# Mutating an antibody Fv against a bacterial TPR_2 repeat protein

Target, a bacterial tetratricopeptide TPR_2 repeat protein (possibly a single domain of it): MKGYRGVFSKMGENLLERYVEDLLKELQEKPNDVDLMMKLGVAYVRLKKIEEARNIYKKLKELDPHKAKELLDMIYEL

Starting Fv: VH: QVQLVQSGAEVKKPGASVKVSCKAFGYTFTKYDIHWVRQAPGQGLEWVGWIDPDNGGTNYAQKFQGRVTMTRDTSISTAYMELSRLRSDDTAVYYCARPPGPDDDKMIWGQGTMVTVSS VL: DIQMTQSPSSVSASVGDRVTIACRASESIYGFLNWYQQRPGKAPQLLIYAASKLASGVPSRFSGSGSGTDFTLTINSLQPEDFATYYCQQNLRTPLTFGGGTKLEIK

The two are predicted to dock like this:
Amino acid sequence: MKGYRGVFSKMGENLLERYVEDLLKELQEKPNDVDLMMKLGVAYVRLKKIEEARNIYKKLKELDPHKAKELLDMIYEL
Amino acid sequence: QVQLVQSGAEVKKPGASVKVSCKAFGYTFTKYDIHWVRQAPGQGLEWVGWIDPDNGGTNYAQKFQGRVTMTRDTSISTAYMELSRLRSDDTAVYYCARPPGPDDDKMIWGQGTMVTVSS
Amino acid sequence: DIQMTQSPSSVSASVGDRVTIACRASESIYGFLNWYQQRPGKAPQLLIYAASKLASGVPSRFSGSGSGTDFTLTINSLQPEDFATYYCQQNLRTPLTFGGGTKLEIK
């Protein structure tokens, strides 16, 4: 079997956490920015922070159902 | 200090297999993935796959599925990449690389291993 | 698989010049793009991750920008050690494909 969950390796984990911090700051200034939300949701999936990713999905589906579907697929294809 | 040291150059005939080793020094081997990247002479970089040394989990590029096997031996901090049914277009330098991780955000590359496949 | 297209394939420039290199993904990779520098005969080195974040020890004359499908690496005030080949790589999902490379040569 292909180790799909292993795709989100420990590669650059601290760098991803720094990226998340920056995205959260940007999102404070642009709280409904769909592209920032999608970046954050994907970063959370890569860090295996699935609950945080689901929270982004819930917000995203009210703003852009198509991108929300993309994020949901990433969450459940792990 | 922190380094990856690869096994020496290999010359193989088509149809054979090659196993390249990548020994880690100076860091906790199981905390970081190992990626394998190859480069044919005069050509660009091509991602082959990665292994998580902590649990042995792997991911391979589809074009290598069925021909590549990545393993590790945590007791000697060594990763391996085996490529079977070699063809002339597998001739390349094969690199192992340790990405940034929890204790060190530098990416470290092995010196490369030249694998030549000729009939 | 996500295809990565770099342009130009080569560029000639002088010390002190400003150089830009483009990378395009076949589908959105959001901000999950790495840039690498490879000097002749050497292994590649990570320059930029997450499209715009400088890797440790990389001089500030390097910068990355872009999101979605279109990305740019910029080198301000080119130095002699910057003559190398540059690769982008998407880091969204496997296979973690590279662009074809851009060779930066001294004019």
């Amino acid at each position: 079997m292909k180790g799909y969950r292993g795709v989100f390796s420990k590669m650059g984990e601290n760098l991803l956490e720094r990226y998340v911090e920056d995205l959260l700051k940007e999102l404070q200034e642009k709280p409904n920015d769909v592209d920032l939300m999608m970046k954050l949701g994907v970063a959370y999936v890569r860090l295996k922070k699935i609950e945080e990713a689901r929270n982004i999905y819930k917000k995203l589906k009210e703003l852009d159902p198509h991108k929300a579907k993309e994020l949901l697929d990433m969450i459940y294809e792990l | 200090q922190v380094q990856l040291v690869q096994s020496g150059a290999e010359v193989k005939k088509p149809g054979a297999s090659v196993k390249v080793s990548c020994k880690a020094f100076g860091y906790t081997f199981t905390k970081y993935d190992i990626h394998w990247v190859r480069q044919a002479p005069g050509q660009g970089l091509e991602w082959v796959g990665w292994i998580d040394p902590d649990n042995g989990g792997t991911n391979y590029a589809q074009k290598f599925q069925g021909r590549v096997t990545m393993t590790r031996d945590t007791s000697i901090s060594t990763a391996y990449m085996e490529l079977s049914r070699l063809r002339s277009d597998d001739t390349a330098v094969y690199y192992c690389a340790r990405p940034p991780g929890p204790d060190d955000d530098k990416m470290i590359w092995g010196q490369g291993t030249m694998v030549t496949v000729s009939s | 698989d996500i295809q990565m297209t770099q342009s130009p394939s080569s560029v000639s420039a002088s010390v002190g010049d400003r150089v830009t290199i483009a990378c395009r993904a076949s589908e959105s990779i959001y901000g999950f793009l790495n840039w690498y520098q490879q000097r002749p005969g050497k292994a590649p080195q990570l320059l930029i991750y997450a499209a715009s974040k400088l890797a440790s020890g990389v001089p500030s004359r390097f910068s990355g920008s872009g999101s979605g499908t279109d990305f740019t690496l910029t080198i301000n005030s080119l130095q002699p050690e910057d003559f190398a080949t540059y690769y982008c790589q998407q880091n969204l999902r496997t296979p973690l494909t590279f662009g074809g490379g851009t060779k930066l040569e001294i004019k």

Binder residues carry HC or LC for the heavy or light chain, and residues without a prefix belong to the target. Numbering is sequential along each chain. Every structure, gain and loss described here was a computational estimate, not a measurement.

In the starting model, the HC met a target loop at K10 and G12, along with the adjoining helical residues N14, L15 and R18. The LC covered a helical surface where L15, Y19, M38, V42 and A43 offered nonpolar packing, and D22, K39, R46 and E70 offered charged partners.

## CDR-L3, CDR-L2 and CDR-H2

Round 1 tried LC L92->K in CDR-L3, which, according to the prediction, made the binder worse at holding the target. The leucine had only grazed F8, V42 and R46, yet with lysine the complex could not be placed reliably. A positive charge may have been unwelcome beside two hydrophobic residues and an arginine. The starting design stayed.

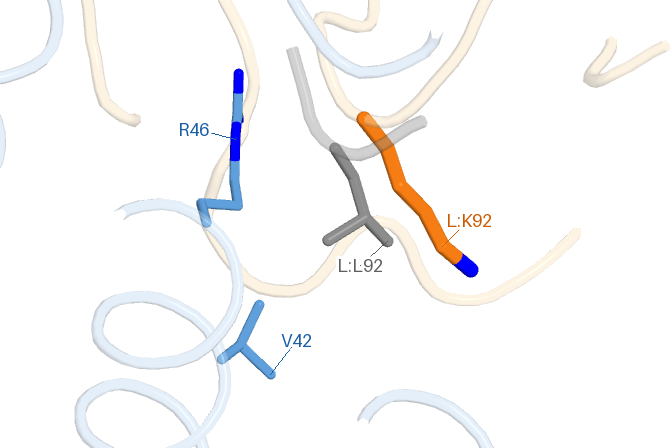
LC L92->K near target V42 and R46, with the old side chain in gray, the new one in orange and target residues in blue. In every panel, a dashed line is a polar contact in that particular model; the text goes by what most predictions agree on, which may be fewer bonds.

In round 2, LC K53->Y in CDR-L2 was predicted to be beneficial for binding. The lysine had lain against D22 and formed a salt bridge with it. Tyrosine replaced that bridge with a hydrogen bond and also packed against Y19, so it plausibly served both the polar and the aromatic parts of this helix. The pose shifted, bringing HC H35 and HC P99 against V7 and HC P102 against M11. This became the best design so far.

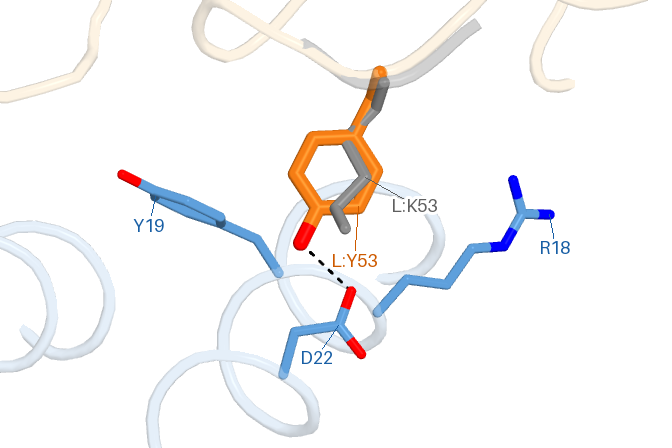
LC K53->Y beside target R18, Y19 and D22.

Round 3 made HC W50->Q in CDR-H2, a step backward in predicted binding from the best design so far. Tryptophan had rested against R5, whereas glutamine only brushed G6 and S9. The salt bridges from HC D33 and HC D52 to R5 disappeared too, suggesting that the broad indole ring had held the arginine within their reach. The tryptophan was kept.

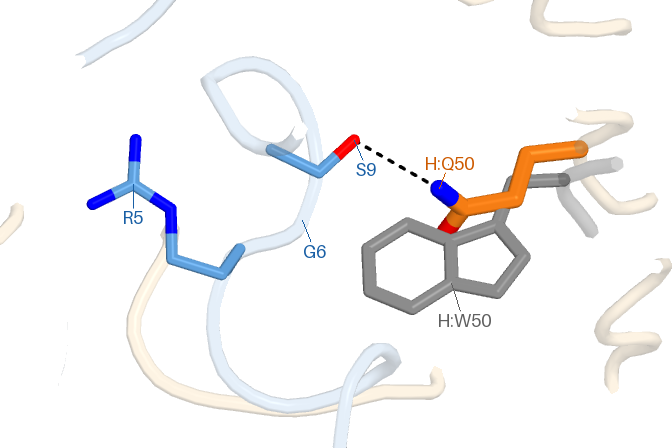
HC W50->Q with target R5, G6 and S9.

LC Y53->F, in round 4, probably impaired binding severely, going by the model. Tyrosine had contacted Y19 and hydrogen-bonded to D22, while phenylalanine gave no dependable binding mode. The two differ only by a hydroxyl, so a ring alone seemed insufficient next to the acidic D22. Tyrosine stayed.

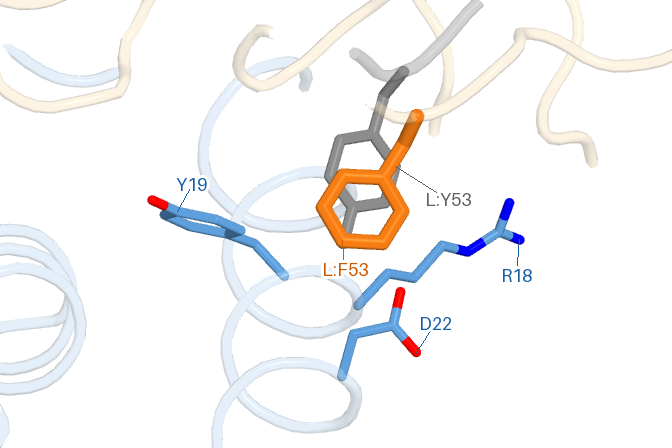
LC Y53->F beside target R18, Y19 and D22.

With LC L92->A in round 5, the binder's predicted hold loosened sharply. By then the leucine lay against Y4, and its backbone hydrogen-bonded to R46. Alanine could in principle make the same backbone bond, but the model found no convincing placement. As lysine had also fared poorly, leucine's nonpolar bulk probably mattered, and it was retained.

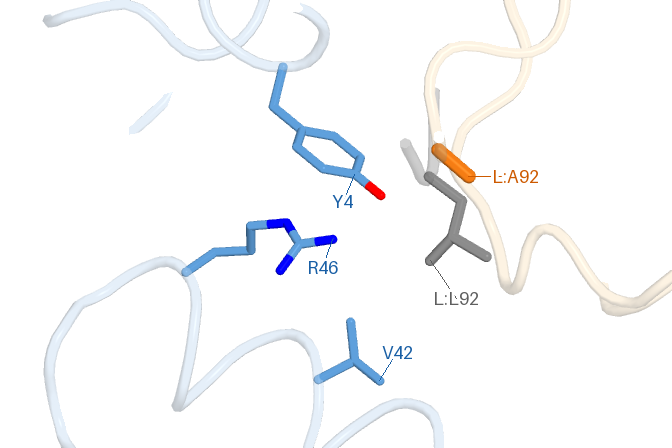
LC L92->A among target Y4, V42 and R46.

## CDR-L3 and CDR-H1 around the target loop

Round 6 introduced LC N91->M, which the prediction rated worse at holding the target. Asparagine had packed against G6 and V7 and hydrogen-bonded to the V7 backbone. Methionine touched M11 instead, keeping the backbone bond to R46.

In the shifted pose, LC F32 gained L16 and LC Y49 gained R18, but HC D33 and HC W50 lost R5 and HC H35 lost V7. The new contacts apparently did not repay the loss of an amide that could pin the loop's backbone, and the mutation was dropped.

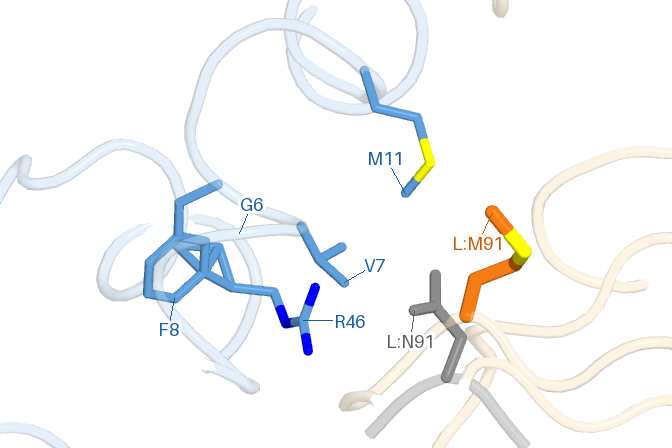
LC N91->M with target G6, V7, F8, M11 and R46.

In round 7, HC K31->L in CDR-H1 was predicted to be highly detrimental to binding. The lysine had no consistent contact with the target, yet the leucine variant could not be positioned with any certainty. The contacts did not explain this result. Lysine stayed.

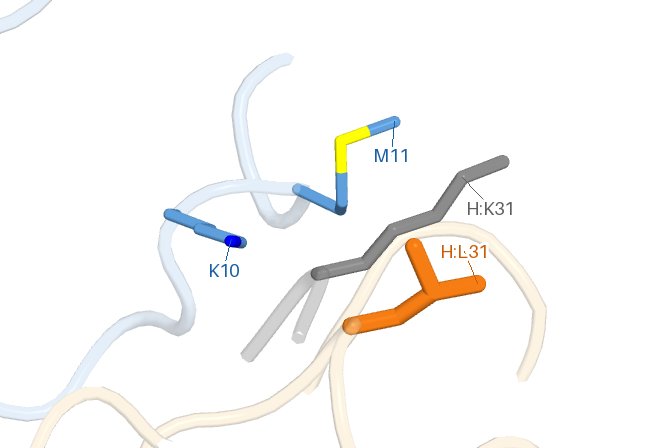
HC K31->L shown with target K10 and M11.

Round 8 tried LC Q89->L, a large step backward in computed binding. Glutamine, at the base of CDR-L3, had only skimmed V7, and leucine left the binding mode unresolved. So light a contact hardly accounted for the loss. This position usually lies near the junction of the two variable domains, so an indirect effect on the site's shape was possible. Glutamine was kept.

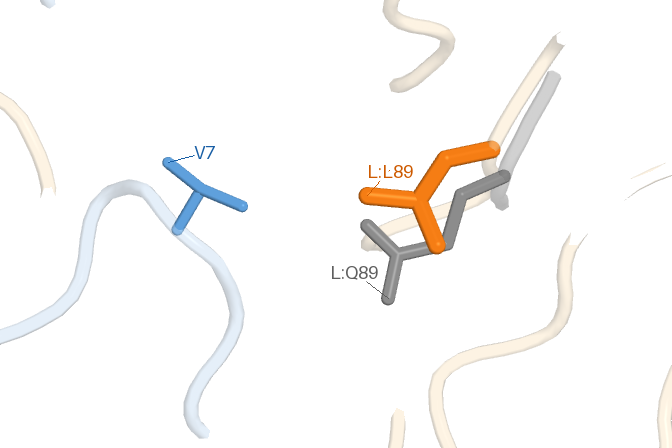
LC Q89->L near target V7.

LC R93->Y, in round 9, probably improved binding, as modelled. Arginine had packed against Y4, while tyrosine lay against R5, V7 and F8. A neutral aromatic ring plausibly suited this mix of hydrophobic and positively charged residues better than another positive charge did.

The pose moved as well. HC D33 switched its salt bridge from R5 to K10, HC W50 likewise went from R5 to K10, and HC H35 traded V7 for M11. The best design so far now carried LC Y53 and LC Y93.

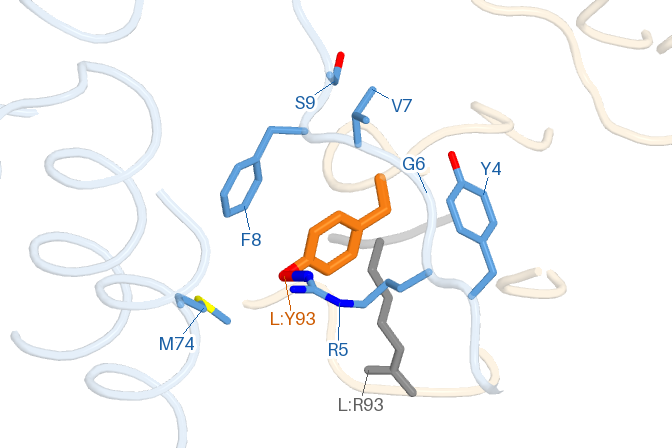
LC R93->Y alongside target residues Y4 through S9 and M74.

## LC aromatics and CDR-H1

With LC F32->S in round 10, the modelled hold on the target loosened greatly. This CDR-L1 phenylalanine had nestled among L16, Y19, V42, A43 and R46, linking two helical stretches. Small, polar serine presumably could not fill that space, and no trustworthy complex emerged. Phenylalanine stayed.

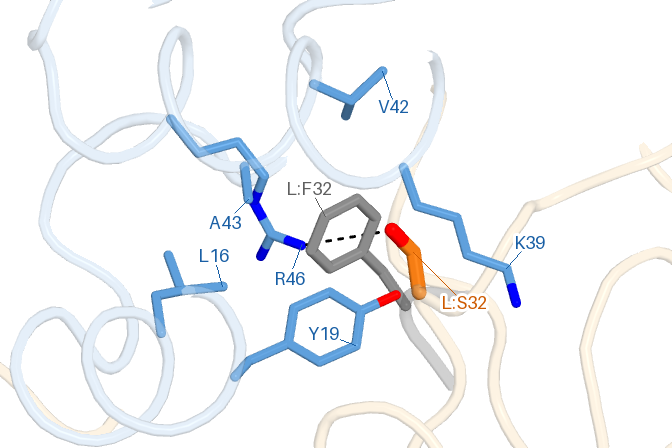
LC F32->S among target L16, Y19, K39, V42, A43 and R46.

Round 11 tested LC Y93->V, which, according to the prediction, left the binder worse at holding the target. Valine preserved the packing against V7 and F8 but lost R5. It seemed hydrophobic enough for part of the job and too short for the rest, so tyrosine was carried on.

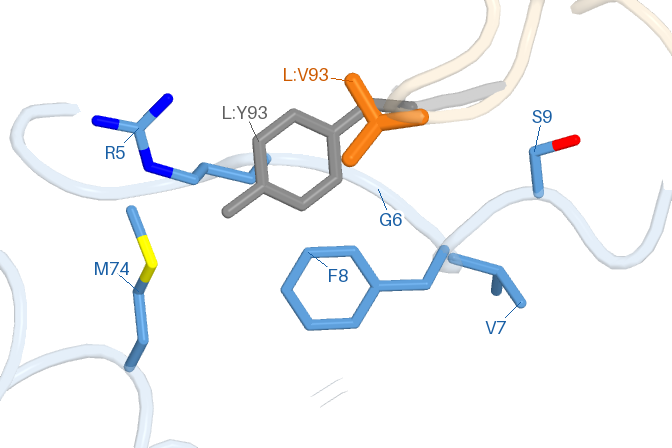
LC Y93->V alongside target residues R5 through S9 and M74.

In round 12, LC Y30->N in CDR-L1 was predicted to be very damaging to binding. Tyrosine had laid its ring against M38, V42 and M74 and hydrogen-bonded to E70. With asparagine, the model could not settle on a placement. An amide can form hydrogen bonds, but this one likely lacked both the reach and the nonpolar surface for the patch. The mutation was discarded.

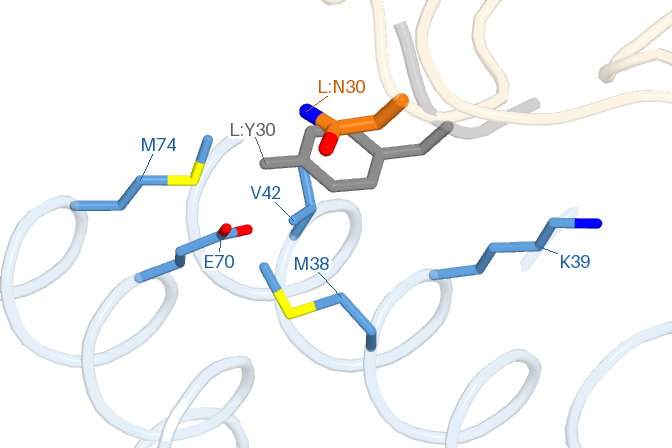
LC Y30->N facing target M38, K39, V42, E70 and M74.

Round 13 made HC D33->S in CDR-H1, which fell far behind the best design so far in predicted binding. Aspartate had sat against K10 in a salt bridge, and the serine variant had no reliable bound arrangement. Losing the negative charge opposite that lysine was the simplest explanation. Aspartate stayed.

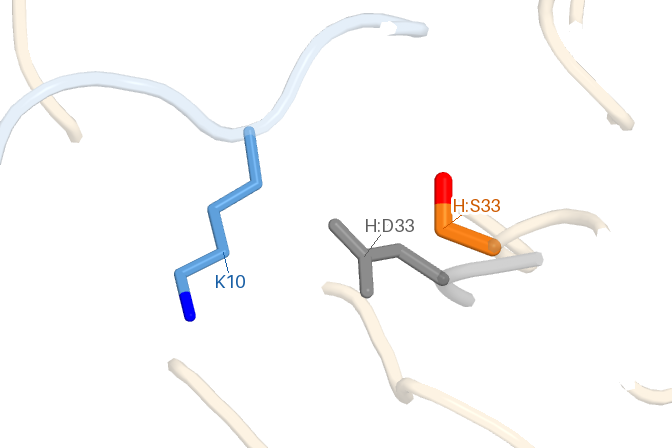
HC D33->S next to target K10.

LC Y53->N, in round 14, probably weakened binding a great deal, judging by the computation. In the current pose, tyrosine packed against Y19 and D22, although its earlier hydrogen bond was no longer seen. Asparagine scarcely reached D22 and lost Y19.

Elsewhere, the salt bridge from HC D33 to K10 vanished, as did the hydrogen bonds from LC N91 and LC L92 to the backbones of M11 and S9, respectively. Taken with lysine and phenylalanine, this suggested that the position favored a ring and a polar tip together. Tyrosine was retained.

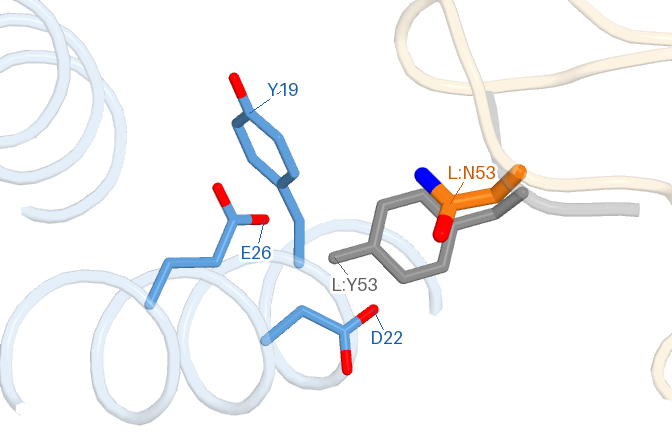
LC Y53->N beside target Y19, D22 and E26.

With LC Y30->F in round 15, the expected hold loosened markedly. Phenylalanine still packed against M38, V42 and M74 but could not hydrogen-bond to E70. The pose shifted, HC D33 lost its salt bridge to K10, and HC H35 and HC M107 came away from M11. The hydroxyl may therefore have helped orient the whole Fv. Neither an amide nor a bare ring had matched tyrosine here, and it stayed.

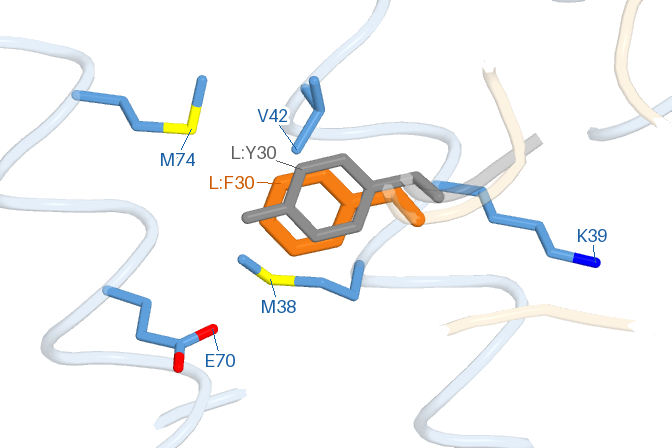
LC Y30->F facing target M38, K39, V42, E70 and M74.

## CDR-H3

Round 16 tried HC P100->G, predicted to make the binder much worse at holding the target. Proline had rested on L15, and with glycine the docking became uncertain. Glycine removes both a nonpolar ring and a restraint on the backbone, and either loss could have been responsible. Proline was kept.

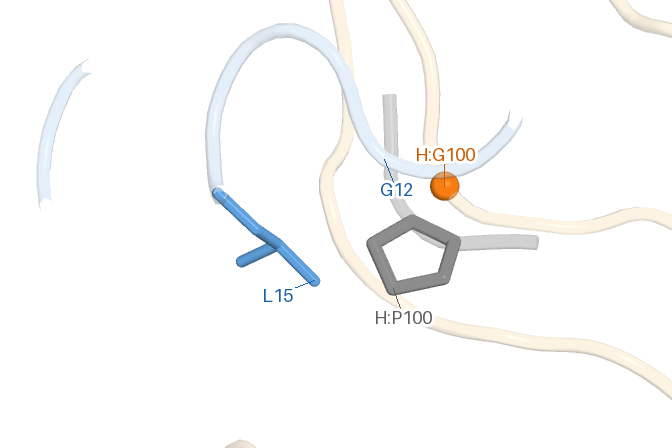
HC P100->G near target G12 and L15.

In round 17, HC P99->D was predicted to be beneficial for binding. Aspartate maintained proline's packing against M11 and added a hydrogen bond to the G12 backbone. A carboxylate is a good acceptor for a backbone NH, and glycine leaves its backbone accessible, so that bond was the likely source of the gain. The mutation was adopted.

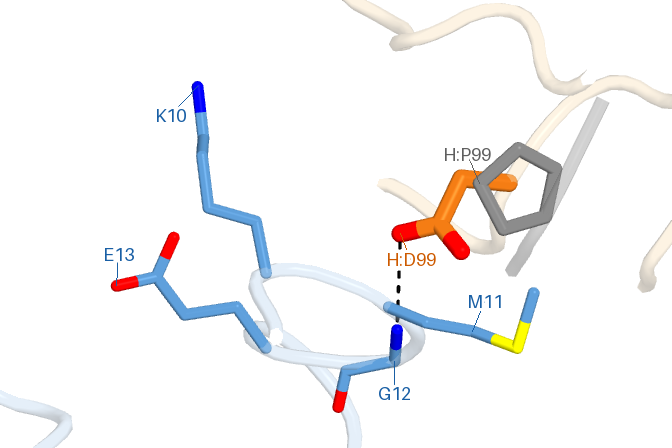
HC P99->D with target K10, M11, G12 and E13.

## The whole interface

The best design overall combined LC K53->Y, LC R93->Y and HC P99->D, and it was predicted to bind far better than the starting Fv, with a confidently modelled interface.

Final Fv: VH: QVQLVQSGAEVKKPGASVKVSCKAFGYTFTKYDIHWVRQAPGQGLEWVGWIDPDNGGTNYAQKFQGRVTMTRDTSISTAYMELSRLRSDDTAVYYCARDPGPDDDKMIWGQGTMVTVSS VL: DIQMTQSPSSVSASVGDRVTIACRASESIYGFLNWYQQRPGKAPQLLIYAASYLASGVPSRFSGSGSGTDFTLTINSLQPEDFATYYCQQNLYTPLTFGGGTKLEIK

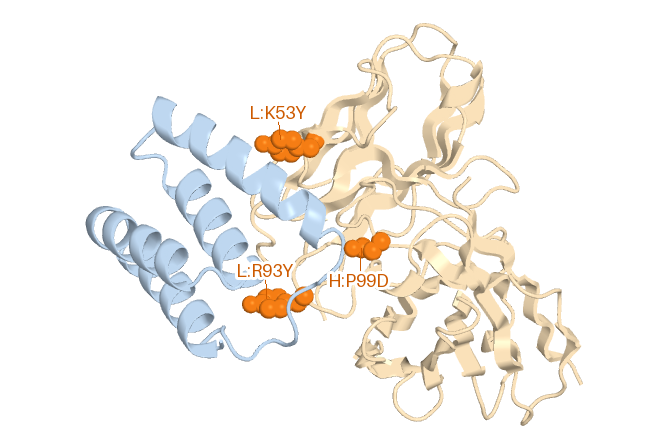
The whole final complex, with the target in pale blue, the binder in pale orange and the side chains that differ from the start as orange spheres.

On the target's helices, the predictions favored aromatic side chains. LC F32 supplied a hydrophobic ring among L16, Y19, V42 and A43. Where a packing surface bordered an acidic residue, tyrosine was preferred: LC Y30 against M38, V42 and M74 next to E70, and LC Y53 against Y19 next to D22.

Along the target's loop, they favored broad rings at HC W50 and LC Y93, nonpolar bulk at LC L92 and a negative charge at HC D33 opposite K10. Short polar side chains at LC N91 and HC D99 hydrogen-bonded to the loop's backbone, while HC P100 covered the neighboring L15.

The changes to avoid, by these predictions, were shrinking the contacting rings, removing the hydroxyl from LC Y30 or LC Y53, shortening LC L92 or making it positive, neutralizing HC D33 and making LC N91 hydrophobic. Sparse contact did not mark a position as free to change either, since leucine in place of HC K31 or LC Q89 carried a large predicted cost.